A nanobody against a carboxypeptidase regulatory-like domain

The target was a carboxypeptidase regulatory-like domain-containing protein from a Candidatus Rokubacteria bacterium; the sequence used may represent one domain of it.

Target sequence: MIQHRHLVTLGAAACVALSLGTAWGAELRGRMTLASGQPAANEAIQLKDKEIGRTDGAGAYLLNLPAGKHTLTVKGQPVDVQVSPNGSRQDVRLK

The binder was a nanobody of 113 residues, with this starting sequence: EVQLVESGGGVVQPGGSLRLSCVASRIDLGLSTIAWYRQTPGNQRDWLATISRSGTTYYADSVKGRFTVSRDNAKNTVYLQMNSLRPEDTALYYCRDARHNYWGQGTLVTVSS

Computed backbone of the complex, before any changes:
């Protein structure tokens, strides 16, 4: 049933939620993996020593950041990212 | 200007040890997150270890148990102690202030018999 309200969220609904990020930032999304290739699951993502997000069980992440370059830290590893005003995707393989 | 200077590189035999130093001017390394990297020709810089502002240490799996990062605030110096060196550890080694994206010039480590 199209009116399956628990199923209304087509992929588009998820995309819409992502596109409605913060009023002052842009989206950065992707997946993080360990050196082994396994997901970097449930890992804190820090900016300037403060946790600003976390990967999920599949290693997926979504952040809202001002456009420009940032250096994140995950598991102590500096991770350089570039955030465009229209949103960005960056997958990361940790060492 | 901010300058990071690595030193302590050299030629050693497999199984040997070296201690690298990262000294800074115009920034207090005791208030910085400092990371060590290495680079071989034709490759990107590879992260090895970090010492956070709070003193927590982190290591890449490839060096865990062999390398130790530490800080001496009185000397404004961060160290990388490298033990059980292998030929694949041959590289140019850099320190980096990750919060401000400052890098040193590198110090060369050669591990060969």
């Amino acid at each position: 049933m199209i009116q399956h309200r628990h199923l209304v969220t087509l992929g588009a609904a998820a995309c819409v939620a992502l596109s409605l990020g913060t009023a002052w930032g842009a989206e950065l999304r992707g997946r993080m993996t360990l050196a082994s290739g396994q997901p970097a699951a449930n890992e804190a993502i820090q900016l300037k020593d403060k946790e600003i997000g976390r990967t999920d069980g599949a290693g997926a992440y979504l952040l809202n950041l001002p456009a420009g370059k940032h250096t994140l830290t995950v598991k102590g590893q500096p991770v350089d990212v570039q955030v465009s005003p229209n949103g960005s995707r960056q997958d990361v393989r940790l060492k | 200007e901010v300058q990071l200077v690595e030193s302590g590189g050299g030629v050693v035999q497999p199984g040997g040890s070296l201690r690298l130093s990262c000294v800074a001017s115009r920034i207090d390394l005791g208030l910085s997150t400092i990371a060590w990297y290495r680079q071989t020709p034709g490759n990107q810089r590879d992260w090895l270890a970090t010492i956070s502002r709070s003193g927590t240490t982190y290591y890449a799996d490839s060096v865990k148990g062999r390398f130790t990062v530490s800080r001496d605030n009185a000397k404004n110096t961060v160290y990388l102690q490298m033990n059980s060196l292998r030929p694949e550890d041959t590289a140019l080694y850099y320190c980096r202030d990750a919060r401000h994206n400052y890098w040193g010039q590198g110090t060369l480590v050669t591990v060969s018999s």

The site on the target comprised strand residues T71, T73, Q77, P78 and D80, and loop residues K48, D49, K75, G76 and K95. Numbering is sequential along each chain and follows no antibody scheme. Nothing here was measured: every structure and outcome was a computed prediction.

At the start, the binder's framework residue W47 lay against target G76, Q77 and P78, and its neighbour D46 formed a salt bridge with target K95. In CDR1, A35 rested on target P78. In CDR2, T50 sat against target G76 and hydrogen-bonded to its backbone, while Y58 covered target K75 and G76. In CDR3, R96 formed a salt bridge with target D80. Each variant was made from, and compared with, the best design so far, called the working design.

1. The expectation for T50D/R96N was much weaker binding. The edits replaced the binder's partners for target G76 and D80, and no reliable pose emerged. Asparagine cannot form a salt bridge, and aspartate lacks threonine's hydroxyl donor, so either edit could have been responsible.

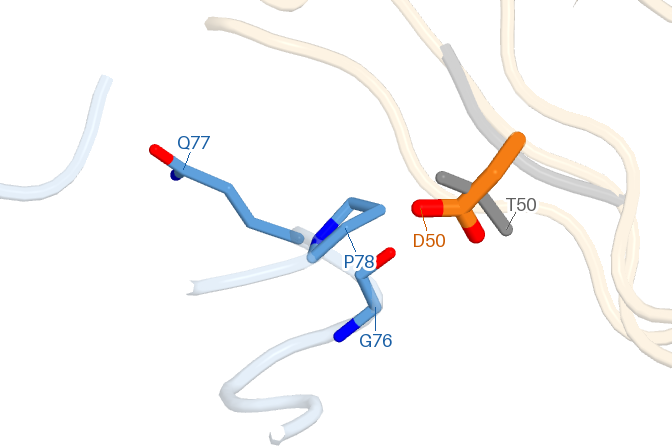
T50D overlaid on the earlier pose near target G76, Q77 and P78, with the old side chain gray, the new one orange and target residues blue. Dashes in these pictures mark polar contacts in a single prediction; some don't hold up in repeat predictions, and the text doesn't count them.

2. The predicted consequence of T50Q/R99Y was weakened binding. Binder R99, in CDR3, had only grazed target K48, whereas T50 had held the target backbone. The variant could not be placed with confidence. Glutamine may have been too long for that close approach, though the tyrosine could also have contributed.

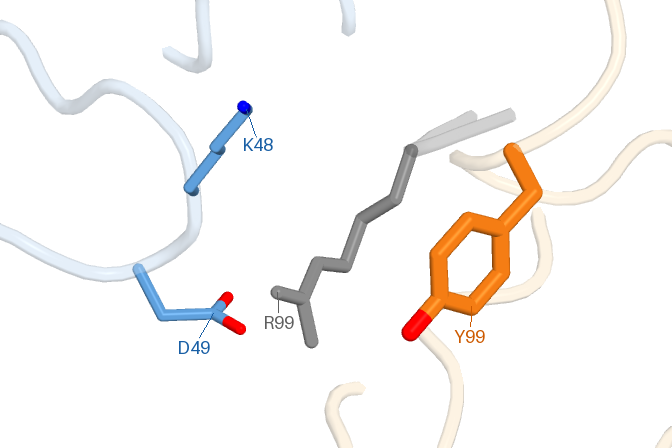
R99Y overlaid on the earlier pose near target K48 and D49.

3. The R53K/Y58Q variant was expected to bind far more weakly than the working design. In CDR2, R53 had brushed target D49 and Y58 had covered target K75 and G76; the new contacts were uncertain. Since lysine preserved the charge, loss of the aromatic ring seemed the likelier cause.

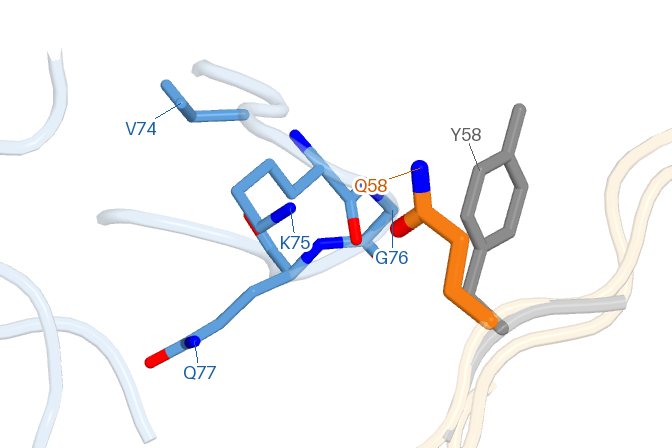
Y58Q superimposed on the earlier pose beside target V74, K75, G76 and Q77.

4. The forecast for T33L/R96K was weaker binding. Binder T33, in CDR1, had lain at the edge of target D49, and R96 had paired with target D80. No dependable pose remained. Lysine keeps the charge but lacks arginine's forked hydrogen-bonding group, and leucine may have suited an acidic neighbour poorly.

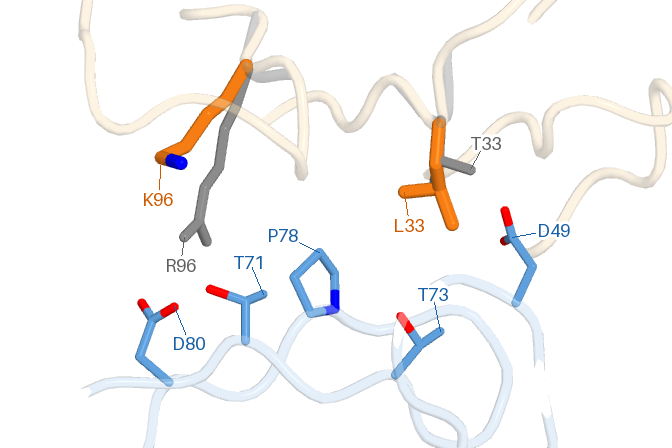
T33L/R96K on the earlier pose, with target D49, T71, T73, P78 and D80.

5. The computed consequence of T33I/T50I was greatly weakened binding. Isoleucine retained threonine's branching but removed the hydroxyls near target D49 and G76, and the binder's placement became uncertain. Loss of the hydrogen bond to the target backbone was a plausible cause, although it was not isolated.

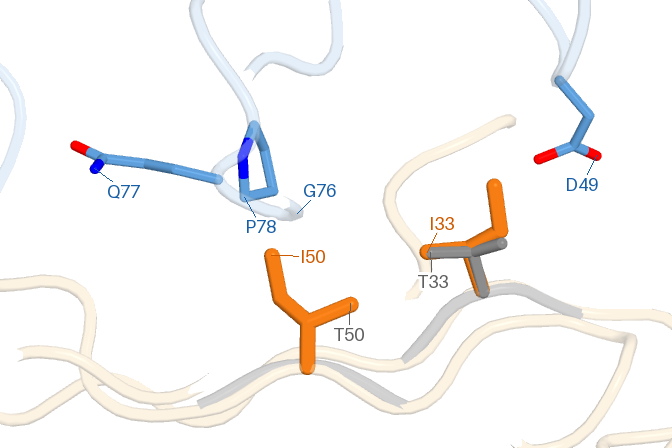
T33I/T50I on the earlier pose, with target D49, G76, Q77 and P78.

6. The R96N/R99E variant was predicted to bind far more weakly than the working design. It gave up the arginines facing target D80 and K48 and had no trustworthy pose. Removing positive charges while adding a negative one may have been unfavorable near target D49 and D80.

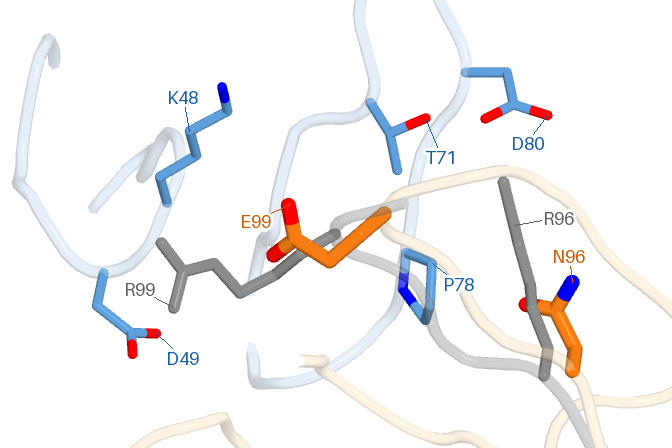
R96N/R99E with target K48, D49, T71, P78 and D80.

7. The expectation for A35S/R99Q was essentially unchanged binding. Binder S35 rested on target P78 as alanine had. Q99 exchanged a glancing contact with target K48 for a hydrogen bond to target D49, and binder W47 gained contact with target K95. These additions brought no evident advantage, and the edits were not kept.

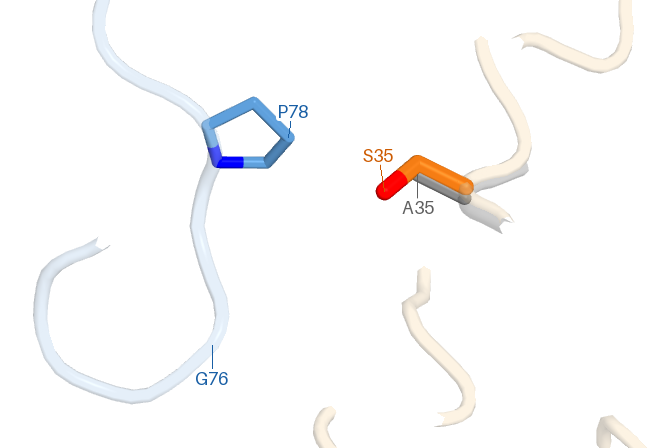
A35S beside target G76 and P78.

8. The modelled consequence of R96L/R99N was greatly weakened binding. Leucine could not replace the salt bridge to target D80, and the complex was too uncertain to assign new contacts. Because binder R99 had only skimmed target K48 and had proved replaceable, suspicion fell mainly on R96L.

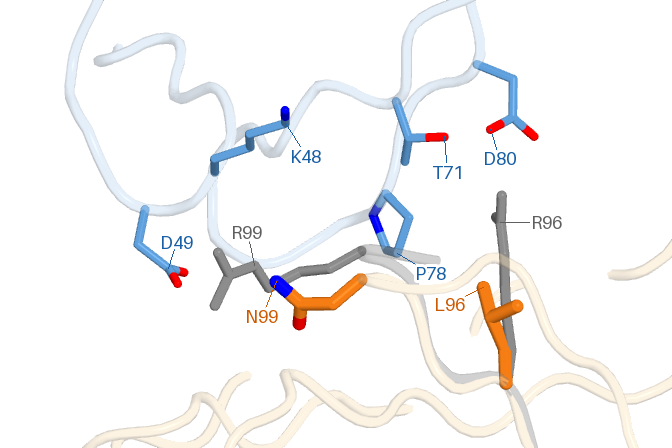
R96L/R99N overlaid on the earlier pose near target K48, D49 and D80.

9. The T33A/R99K variant was predicted to bind on par with the working design. Binder A33 lost threonine's faint contact with target D49, while K99 grazed that aspartate in place of target K48. Neither original side chain appeared to contribute much in this setting, and the starting sequence remained the working design.

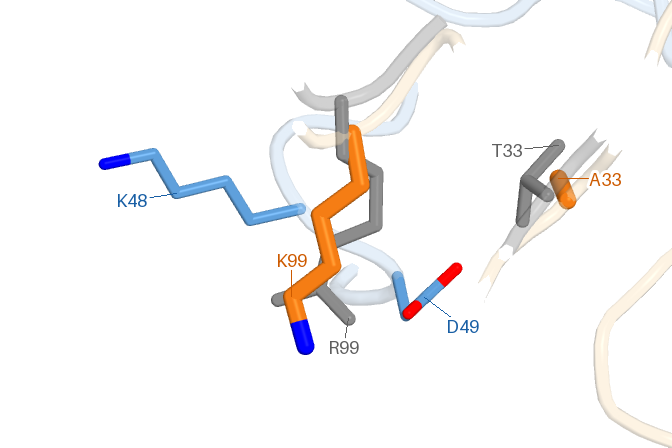
T33A/R99K beside target K48 and D49.

10. The forecast for Y58W/R96I was much weaker binding. The edits enlarged the ring that had covered target K75 and G76 and removed the charge opposite target D80. No convincing pose was found. The result resembled earlier losses of binder R96, leaving the tryptophan's own effect unclear.

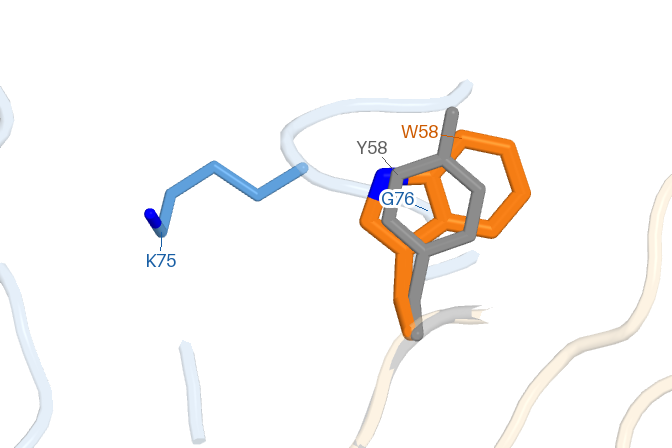
Y58W superimposed on the earlier pose beside target K75 and G76.

11. The predicted consequence of Y58D/R99L was greatly weakened binding. Binder Y58 had lain against target K75 and G76, and R99 had just reached target K48; the new arrangement was unresolved. Aspartate might seem a natural partner for lysine, but a ring probably suited the lysine's hydrocarbon stem and the exposed glycine backbone better.

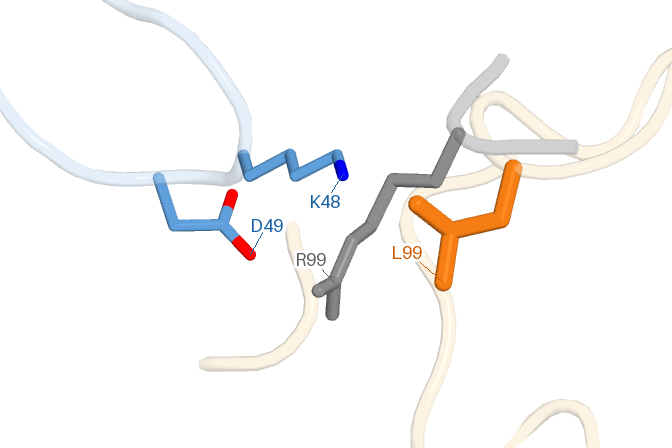
R99L on the earlier pose, with target K48 and D49.

12. The I34V/Y58F variant was expected to bind more weakly than the working design. Binder I34, in CDR1, had made no persistent target contact, and phenylalanine preserved the ring that had met target K75 and G76. Even so, the pose became unreliable. The tyrosine hydroxyl may have mattered, but the contacts did not show why.

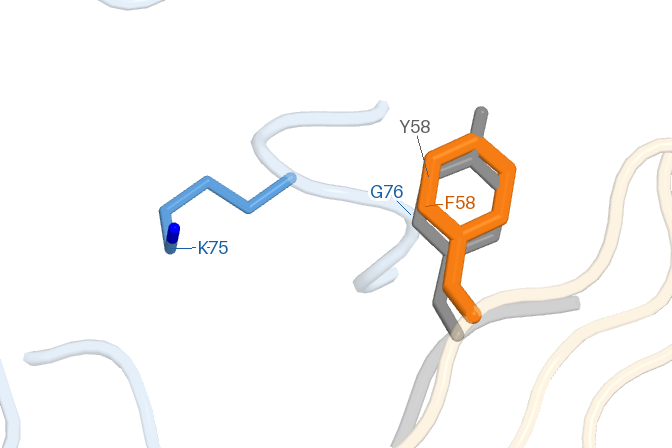
Y58F beside target K75 and G76.

13. The expectation for T50N/Y58W was weaker binding. Both original residues had met target G76, and their replacements could not be positioned reliably. Glycine allows a close approach to the backbone, and the larger side chains may have spoiled that fit.

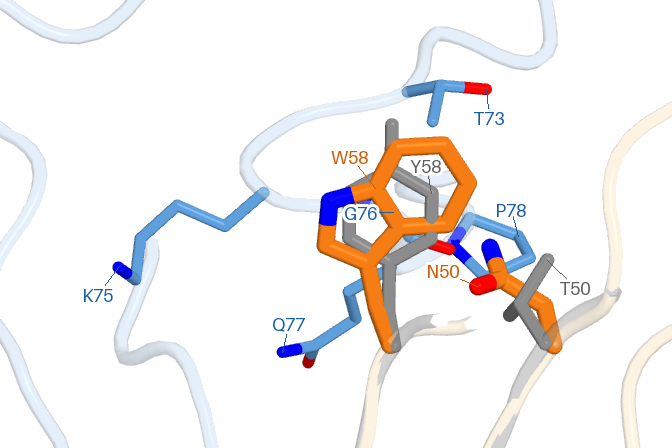
T50N/Y58W overlaid on the earlier pose near target T73, K75, G76, Q77 and P78.

14. The computed consequence of T50Q/Y58Q was greatly weakened binding. Flexible amides replaced the threonine and tyrosine that had engaged the target loop around G76, and no clear pose resulted. Hydrogen-bonding capacity alone was apparently no substitute for their shapes.

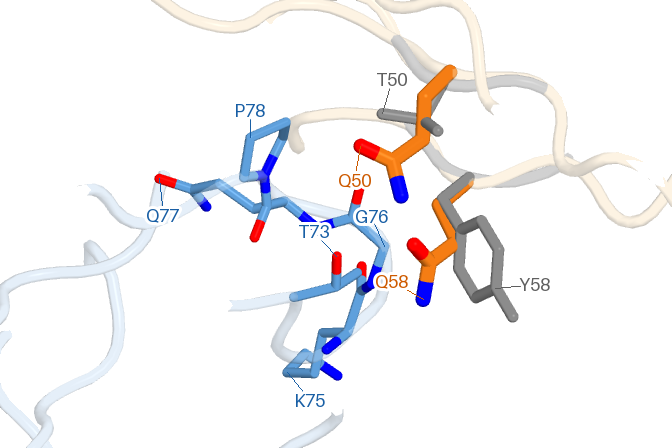
T50Q/Y58Q on the earlier pose, with target T73, K75, G76, Q77 and P78.

15. The I34V/A98L variant was predicted to bind far more strongly than the working design. In CDR3, A98 had scarcely reached target T71 and P78, whereas L98 settled against the proline ring. Binder position 34 still made no lasting target contact. Binder A35 and T50 lost their close packing against target P78 and G76, respectively. Leucine's larger nonpolar surface probably outweighed those losses, though an indirect contribution from valine could not be excluded. Both edits were carried forward.

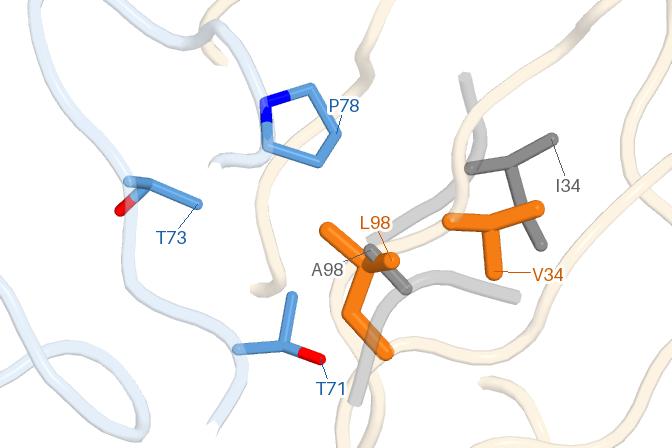
I34V/A98L with target T71, T73 and P78.

16. The forecast for T33S/R99N was stronger binding. In the new working design, T33 already hydrogen-bonded to target D49, and serine preserved that bond. Binder N99 added another to the same aspartate, replacing arginine's marginal contact with target K48. A neutral donor plausibly suited this pair of opposite charges, although glutamine had made a similar bond in variant 7 without a net gain. The serine or the changed background may therefore have mattered too. Both edits joined the working design.

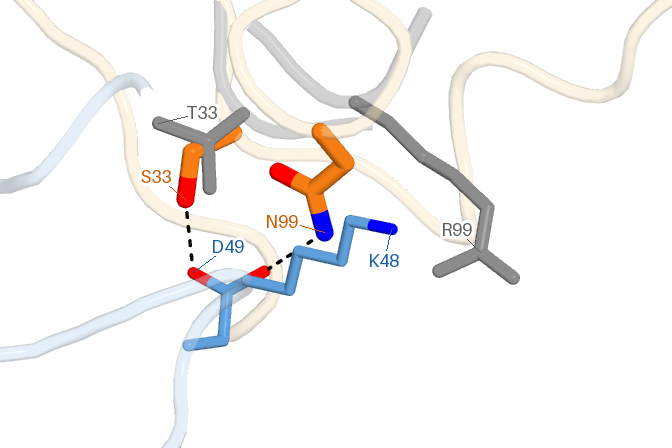
T33S/R99N beside target K48 and D49.

17. The modelled consequence of A35V/L98P was greatly weakened binding. Binder P98 lost leucine's contact with target P78 and merely brushed target T71. V35 pressed against target P78 more closely than alanine had, and binder T50 regained its packing on target G76, but these gains did not compensate. Leucine's loss seemed the likeliest cause, perhaps compounded by proline's constraint on the CDR3 backbone. The edits were dropped.

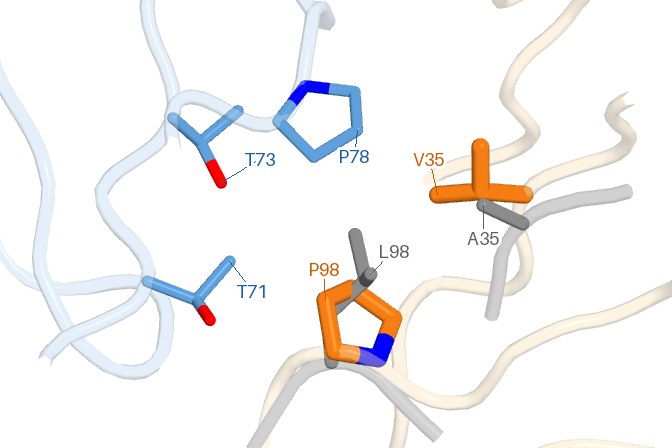
A35V/L98P with target T71, T73 and P78.

18. The L31A/R96G variant was expected to bind far more weakly than the working design. Binder L31, in CDR1, had only grazed target D49, but R96 by now hydrogen-bonded to target T71 as well as pairing with target D80. Neither replacement held a steady contact. The arginine's lost interactions probably dominated, and the working design stood.

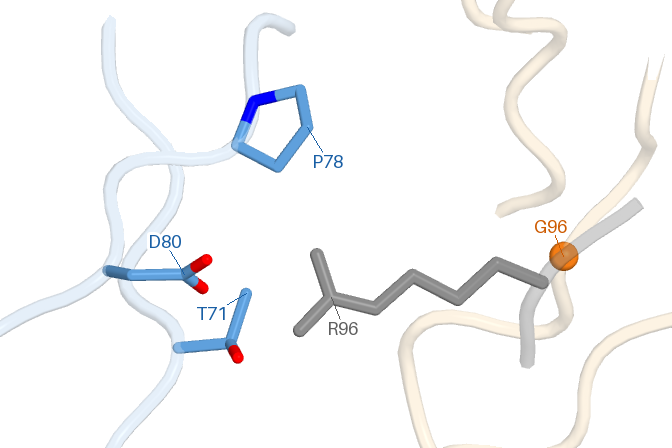
R96G beside target T71, P78 and D80.

19. The expectation for S32I/S33R was weaker binding. Binder position 32, in CDR1, made no stable contact before or after. R33 hydrogen-bonded to target T73 in place of D49, while the bonds from binder R96 to target T71 and from binder N99 to target D49 disappeared. The long side chain seemed to have found a new partner at the expense of the surrounding network, and the edits were not kept.

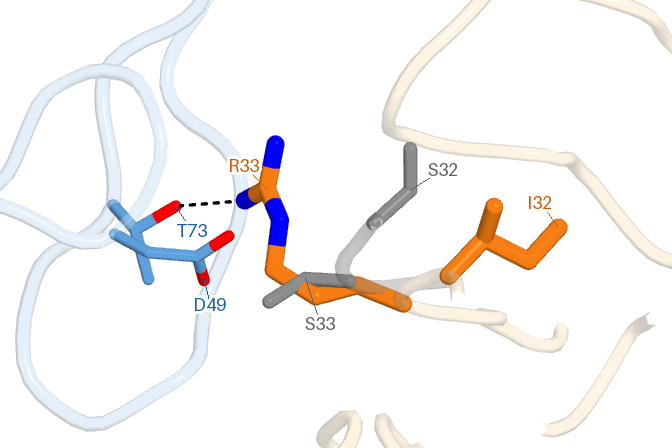
S32I/S33R with target D49 and T73.

The best design overall was variant 16, which carried T33S/I34V/A98L/R99N. It was predicted to bind far more strongly than the starting nanobody, with moderate confidence in the modelled interface.

Final sequence: EVQLVESGGGVVQPGGSLRLSCVASRIDLGLSSVAWYRQTPGNQRDWLATISRSGTTYYADSVKGRFTVSRDNAKNTVYLQMNSLRPEDTALYYCRDLNHNYWGQGTLVTVSS

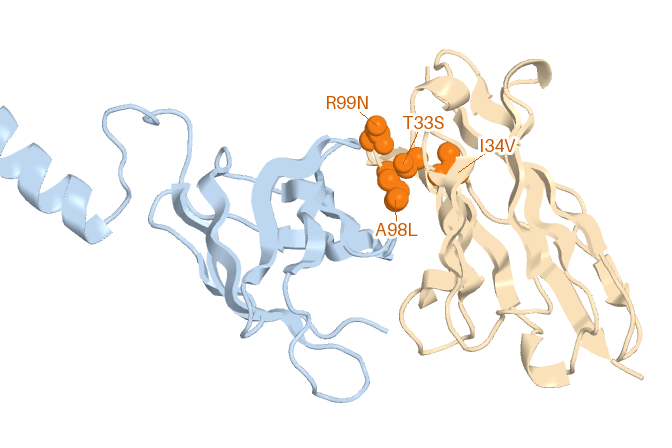
The final complex, with the target pale blue, the binder pale orange and the side chains of T33S/I34V/A98L/R99N as orange spheres.

The predictions favored a binder that surrounded target P78 with nonpolar surface and met the nearby charges with well-placed polar groups. Binder L98, together with framework Y37 and W47, covered the proline. Arginine at binder position 96 engaged target D80 and T71, the short neutral donors S33 and N99 shared target D49, and binder D46, which was never edited, paired with target K95. At the target's K75 and G76, the preferred partners were a small hydroxyl-bearing threonine at binder position 50 and a tyrosine at 58.

Every variant that replaced binder T50, Y58 or R96 was predicted to bind more weakly, even when the replacement was conservative. The predictions also disfavored variants with proline at binder position 98 or a bulky residue at 33. Because all edits came in pairs, these preferences for individual positions remained inferences.